# Tuning a minibinder against an XRE family transcriptional regulator

The target was a bacterial transcriptional regulator of the XRE family.

Target sequence: MDNKKKLGLKIKELRKRKGLTQEQLAELIDMEQNSISVIESGRNFPTLGTLEKIAQILEVNLSDFFNYDYIDDIETIKASTKDIIRKMDDNQIRQLFKYVKSI

Starting minibinder: SDDDDDDDSEFAILQISFLNDLGEEGLSEEEQAKYLNILKMFLEYLQNAGDTISKEEKIEAAKYFLEYLKSEVKKANQ

Structure prediction before any mutation:
Amino acid sequence: MDNKKKLGLKIKELRKRKGLTQEQLAELIDMEQNSISVIESGRNFPTLGTLEKIAQILEVNLSDFFNYDYIDDIETIKASTKDIIRKMDDNQIRQLFKYVKSI
Amino acid sequence: SDDDDDDDSEFAILQISFLNDLGEEGLSEEEQAKYLNILKMFLEYLQNAGDTISKEEKIEAAKYFLEYLKSEVKKANQ
Repeated sequence: MDNKKKLGLKIKELRKRKGLTQEQLAELIDMEQNSISVIESGRNFPTLGTLEKIAQILEVNLSDFFNYDYIDDIETIKASTKDIIRKMDDNQIRQLFKYVKSI
Repeated sequence: SDDDDDDDSEFAILQISFLNDLGEEGLSEEEQAKYLNILKMFLEYLQNAGDTISKEEKIEAAKYFLEYLKSEVKKANQ
């Protein structure tokens, strides 16, 4: 499932949880109902400004739109981090190390 | 393409910085993974959005969203 589809499904989920129809949400954020339908079906990405308006009306955090059920476990994240660090040049490593040591 | 290093490097630094911040907040490993995945998905949204925003605007939006997530983490931890 591509990212437009994932985001569209999350918006639909949160809208339904608030008990709003597409028409009601569109009216509240001053958009055409068809624009909401296109966003929820995953045909278009909403702009960040549109996401912020939707979050306000649905009374959710902007981050809730990106909180999907699938989550990489911590071991997968550690492996990816090791690969990223291995690719860093000396200046990038120094900046990261200074940051980490401040804890 | 050959220009992926510039954007990917800045986003990678933001992700690593955020992982460190999450550890300092005392979150469980599951909570850390959750917030880091939220950041990753937003960064992917920025890279794949049909918006006509520049590379520099994408980086600024990523930094803004990161600060927003840090604020959410602090609220949840209070």

All structures and binding outcomes described here were computed, not measured.

## Helix 2 and its neighbours

The first trial made N37S and E72M in the starting design, which served as the template, or best design so far. The binder's Asn37, in helix 2, lay against target Ile71 and hydrogen-bonded to the backbone of target Asp72, while Glu72, in helix 3, touched target Asn61. Predicted affinity fell sharply, and the variant could not be placed reliably on the target. Serine may have been too short to keep the backbone bond, but neither mutation was tested alone.

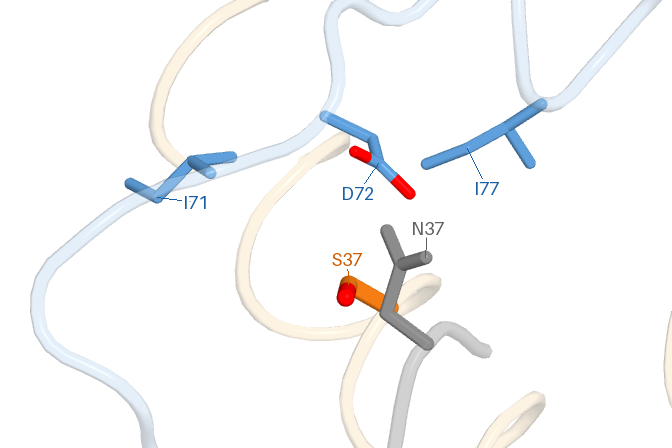
N37S is shown with the old side chain in gray, the new one in orange, and target Ile71, Asp72 and Ile77 in blue. Here and below, any dashes link polar atoms that lie close in one sampled model; the description keeps to bonds found in a majority of the models.

The next trial made Y45R. The binder's Tyr45, in helix 2, nestled among target Leu7, Phe45 and Phe66 and hydrogen-bonded to the target backbone at Pro46 and Leu48. The mutation was predicted to destabilize the complex severely. No dependable binding arrangement emerged, probably because a flexible, charged arginine was a poor substitute for a rigid ring in this hydrophobic pocket.

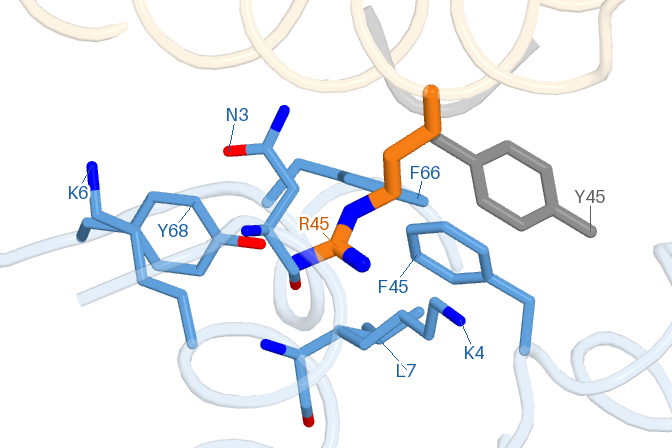
Y45R is overlaid on the template's pose, with target Asn3, Lys4, Lys6, Leu7, Phe45, Phe66 and Tyr68.

S17N, I38K and K63R were then tried together. On the binder, Ser17 in helix 1 touched target Tyr99, Ile38 in helix 2 rested on target Ser63, Phe66 and Asn67, and Lys63 in helix 3 had no lasting contact. The variant was modelled as a much looser binder than the template, with its position unresolved. Burying a lysine charge beside target Phe66 was a plausible cause, though the other mutations may have contributed.

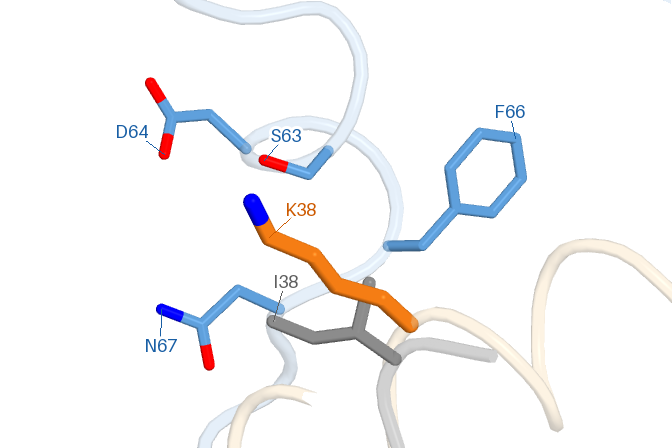
I38K is overlaid on the template's pose, with target Ser63, Asp64, Phe66 and Asn67.

Y45F removed only the hydroxyl of the binder's Tyr45, keeping the ring that sat among target Leu7, Phe45 and Phe66. Recognition of the target was predicted to deteriorate, and the complex could not be modelled with confidence. The loss was milder than with arginine, suggesting that the ring was useful but that the pocket also needed the hydroxyl to bond with its backbone.

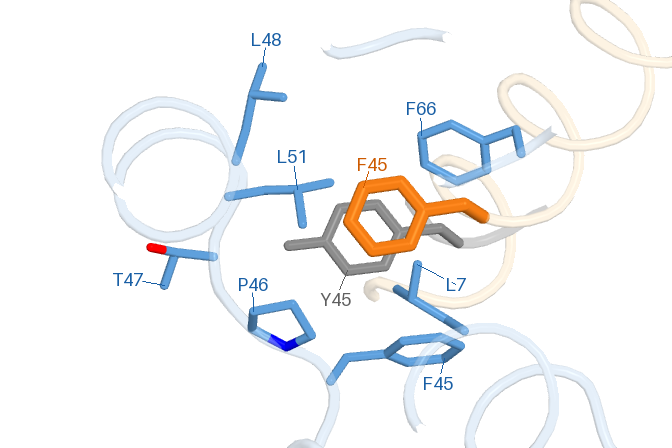
Y45F is shown with target Leu7, Phe45, Pro46, Thr47, Leu48, Leu51 and Phe66.

One helical turn further on, A49L enlarged a binder alanine that only grazed target Phe45. With this mutation in place, the binder was expected to hold the target more tightly, and the variant became the template. Leu49 brushed target Phe45 and Pro46. Elsewhere, binder Ser9 gained a hydrogen bond to target Gln92 and binder Ala33 met target Ile74, while binder Ile16 lost target Ile84. Leucine may have covered more of the pocket's rim, although such light contacts hardly explained the gain.

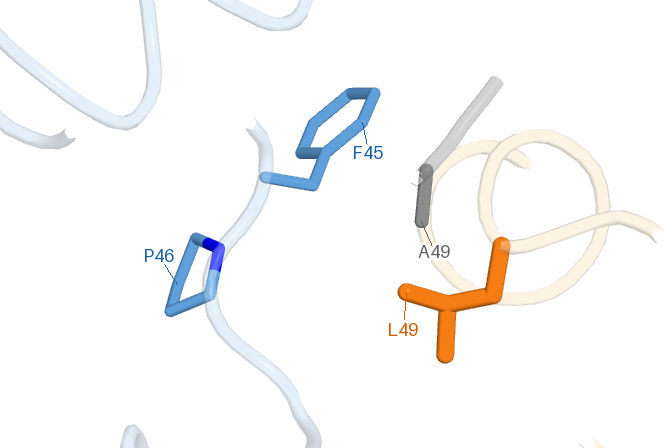
A49L is shown beside target Phe45 and Pro46.

## Helices 1 and 3 alongside helix 2

The following trial combined L49N, F65L and K70R. The binder's Leu49 skimmed target Phe45 and Pro46. In helix 3, its Phe65 leaned on target Leu62 and Ser63, and its Lys70 just reached target Ile103. By prediction, this variant bound far worse, and it yielded no trustworthy pose. Losing hydrophobic surface at positions 49 and 65 could have been responsible, but the mutations' effects could not be separated.

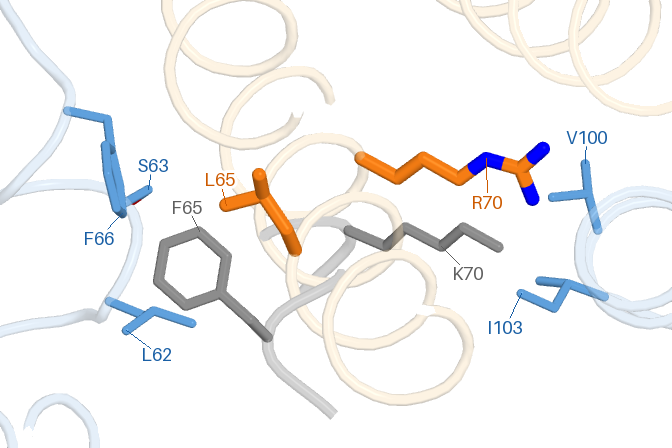
F65L and K70R are shown with target Leu62, Ser63, Phe66, Val100 and Ile103.

S17F, Y45H and L69N changed one residue in each helix. The binder's Ser17 lightly touched target Tyr99 and Ile103, and its Leu69 grazed target Ser63. Its Tyr45 now contacted target Leu7, Phe45, Leu48, Leu51 and Phe66, and bonded to the target backbone from Pro46 to Leu48. Computed affinity dropped steeply, leaving no reliable structure to inspect. Given the earlier single mutations at position 45, the shorter, more polar histidine was a likely contributor.

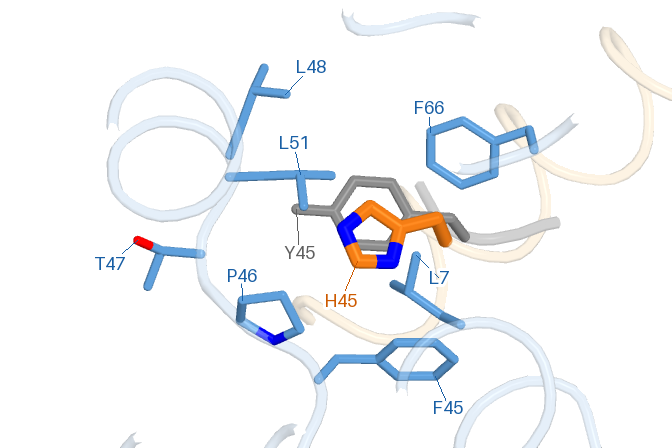
Y45H is overlaid on the template's pose, with target Leu7, Phe45, Pro46, Thr47, Leu48, Leu51 and Phe66.

I13R altered a binder isoleucine in helix 1 that fitted against target Gln95, Leu96 and Tyr99. The modelled outcome was a greatly destabilized complex. The binder shifted, and Arg13 made only glancing contact with target Gln92. Binder Ser9 lost its hydrogen bond to that glutamine, and binder Leu14 and Ile16 parted from target Tyr99 and Thr81, respectively. A compact hydrophobic side chain here apparently helped seat the whole helix.

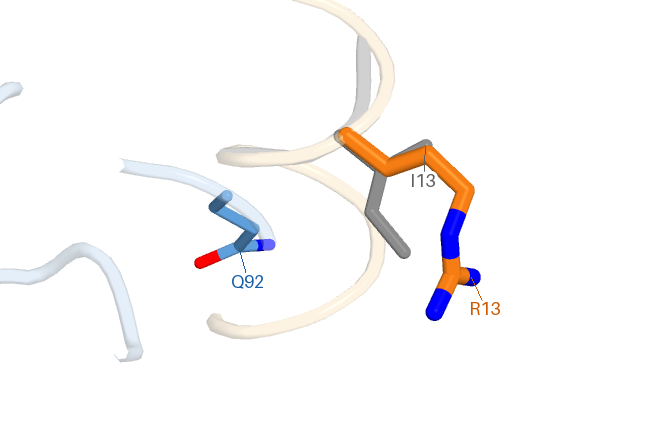
I13R is shown near target Gln92, with the old binder overlaid on the new pose.

The next trial made S9D, A33I and I38V. The binder's Ser9 hydrogen-bonded to target Gln92, its Ala33 in helix 2 abutted target Asp73 and Ile74, and its Ile38 covered target Ser63, Phe66 and Asn67. Binding was predicted to be far looser than the template's, and no clear pose was found. A new charge at position 9, crowding at 33 or reduced packing at 38 could each have played a part.

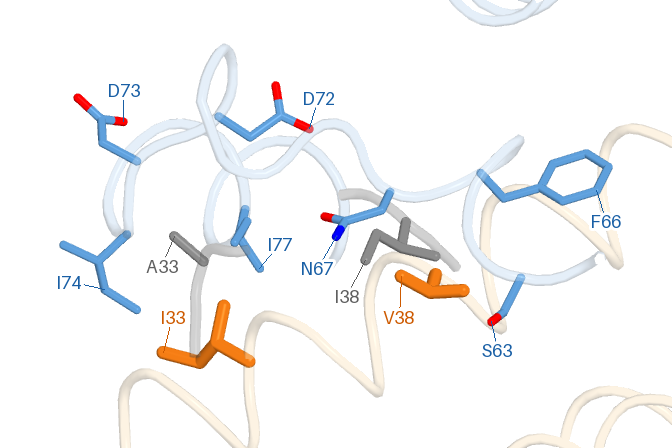
I38V and A33I are shown with target Ser63, Phe66, Asn67, Asp72, Asp73, Ile74 and Ile77.

F65Y added a hydroxyl to the binder ring that lay on target Leu62 and Ser63. Recognition of the target was expected to deteriorate greatly. Yet Tyr65 kept both partners, and the contact that disappeared was elsewhere, between binder Ile13 and target Gln95. The contacts did not explain so large an effect.

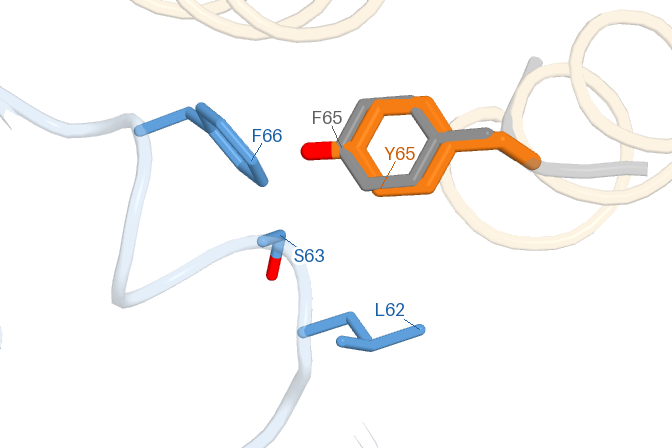
F65Y is shown with target Leu62, Ser63 and Phe66.

## The surface around target Phe66 and Ser63

M41N and N48G were made together in helix 2. The binder's Met41 lay across target Phe66 and Tyr68, and its Asn48 touched target Phe45. Once both were introduced, the binder was predicted to grip more tightly, and they joined A49L in the template. Asn41 kept methionine's partners and added a hydrogen bond to the backbone of target Phe66, while Gly48 scarcely reached target Phe45. Binder Leu14, Ala33 and Asn37 lost contact with target Tyr99, Ile74 and Ile71, respectively. A smaller polar residue may have suited the target backbone near position 41, but neither mutation could be credited alone.

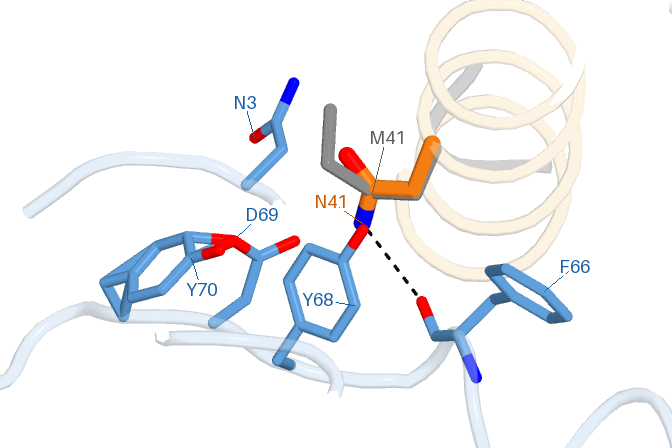
M41N is shown with target Asn3, Phe66, Tyr68, Asp69 and Tyr70.

I38H, Y64Q and E72Y followed. The binder's Ile38 still covered target Ser63, Phe66 and Asn67. In helix 3, its Tyr64 grazed target Glu52 and its Glu72 hydrogen-bonded to target Ser63. In the model, the variant bound much worse. His38 retained only target Asn67, and neither Gln64 nor Tyr72 held a persistent contact. The lost packing and the lost hydrogen bond may both have mattered.

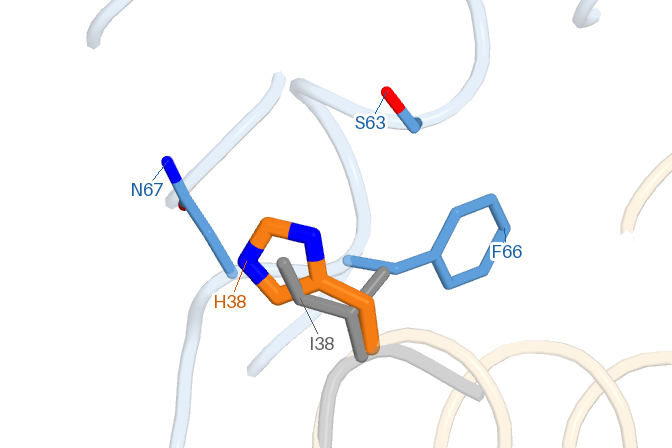
I38H is shown with target Ser63, Phe66 and Asn67, with the old binder overlaid on the new pose.

N41S shortened the binder asparagine that touched target Phe66 and Tyr68 and bonded to the backbone of the former. Predicted affinity stayed about level, so the template kept Asn41. Ser41 preserved the packing without the hydrogen bond, and binder Glu72 lost its bond to target Ser63. Meanwhile, binder Ala33 met target Asp73, and binder Asn37 regained target Ile71 and its bond to the backbone of target Asp72. Either Asn41's hydrogen bond was worth little or these gains offset its loss.

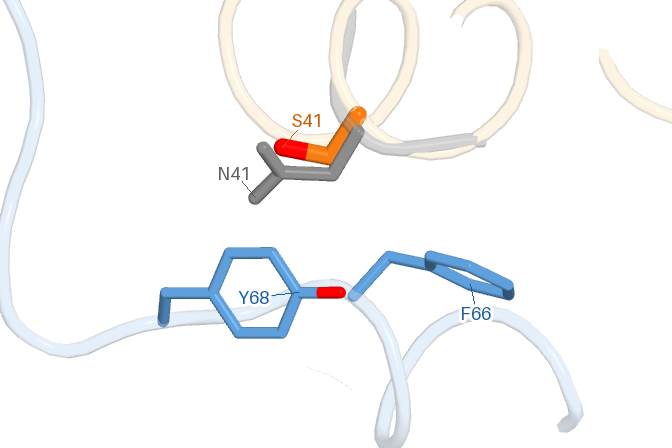
N41S is shown with target Phe66 and Tyr68, with the old binder overlaid on the new pose.

F65R replaced the binder ring that by now contacted target Leu62, Ser63 and Phe66. The computed stability of the complex was essentially unchanged, and the template kept Phe65. Arg65 lay along target Leu62 and hydrogen-bonded to target Ser63, which lost its bond to binder Glu72. Binder Phe42 also picked up target Leu62. Unlike rigid tyrosine, arginine could perhaps bend to pack its hydrocarbon stem while finding a partner for its polar tip.

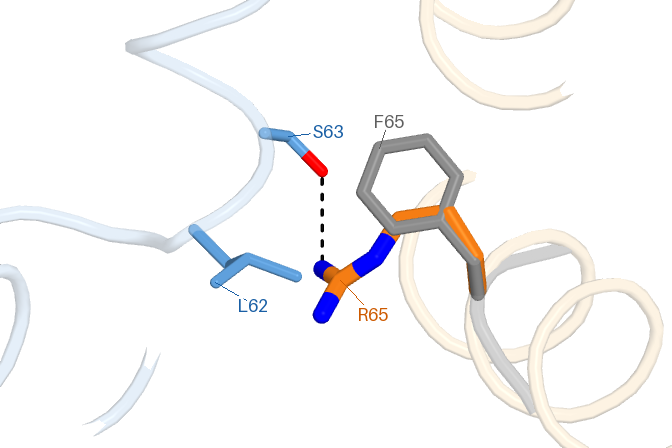
F65R is shown with target Leu62 and Ser63, with the old binder overlaid on the new pose.

Another trial combined N37D, N41D and Y64F. The binder's Asn37 skimmed target Tyr68 and Asp69, its Asn41 engaged target Phe66 and Tyr68, and its Tyr64 just reached target Glu52. The variant was predicted to be much looser than the template and had no well-defined pose. The new aspartates may have been repelled by this acidic stretch of the target, and Asp41 could not have donated a side-chain hydrogen bond as asparagine or serine can. The individual effects remained unknown.

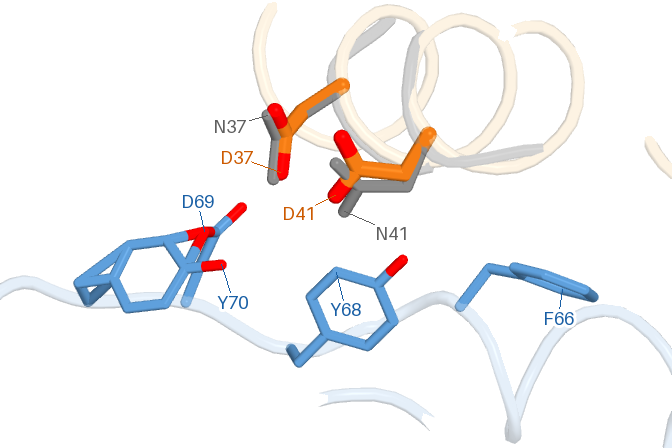
N41D and N37D are overlaid on the template's pose, with target Phe66, Tyr68, Asp69 and Tyr70.

E25M, Y68E and K74R were tried next. The binder's Tyr68, in helix 3, rested against target Asn61, whereas its Glu25 in helix 1 and Lys74 in helix 3 had no regular partner on the target. Recognition of the target was predicted to improve, and all three mutations entered the template. None of the new side chains held a lasting contact, and binder Glu72 came close to target Asp64, normally an unfavorable pairing of like charges. The contacts therefore left the gain unexplained.

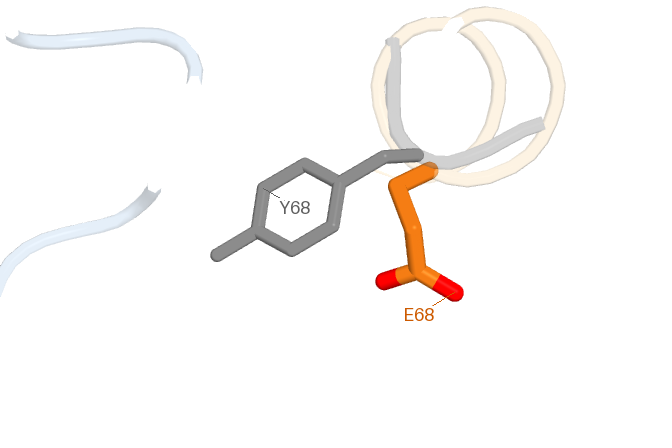
Y68E is shown with the old binder overlaid on the new pose and no target residue near enough to draw.

## The whole interface

The best design carried E25M, M41N, N48G, A49L, Y68E and K74R. It was predicted to bind far better than the starting design, with a confidently modelled interface.

Final minibinder: SDDDDDDDSEFAILQISFLNDLGEMGLSEEEQAKYLNILKNFLEYLQGLGDTISKEEKIEAAKYFLEELKSEVRKANQ

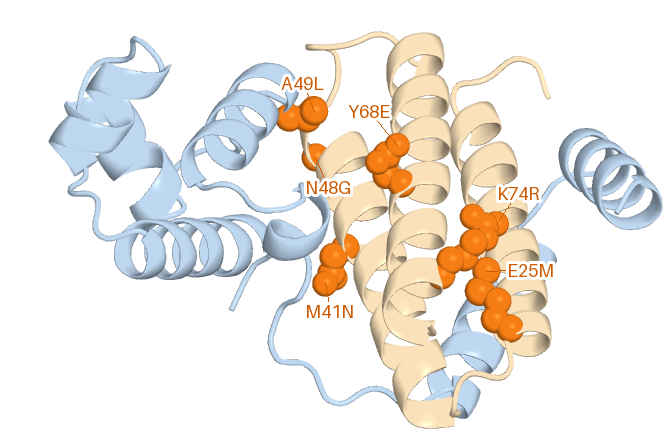
The final complex is shown with the target in pale blue, the binder in pale orange and the side chains that differ from the start as orange spheres.

The predictions favored an interface centered on binder helix 2. Its clearest requirement was tyrosine at position 45, with a ring to fill the pocket lined by target Leu7, Phe45, Leu48, Leu51 and Phe66, and a hydroxyl to bond with the backbone. Binder Ile38 and Phe42 added hydrophobic packing on target Phe66, although the first was changed only in combinations and the second never. Position 41 accommodated a small, neutral, polar residue, either asparagine or serine, and position 49 did better with leucine than alanine.

On the flanks, the models favored hydrophobic Ile13 in helix 1 against target Leu96 and Tyr99, supported by binder Ile16 and Ser17. In helix 3, position 65 accepted phenylalanine or arginine against target Leu62 and Ser63.

The predictions argued against replacing binder Tyr45, even with phenylalanine, and against arginine at 13 or tyrosine at 65. Less certainly, because the evidence came from combined mutations, they also disfavored replacing binder Ile38 and placing aspartates at 37 and 41.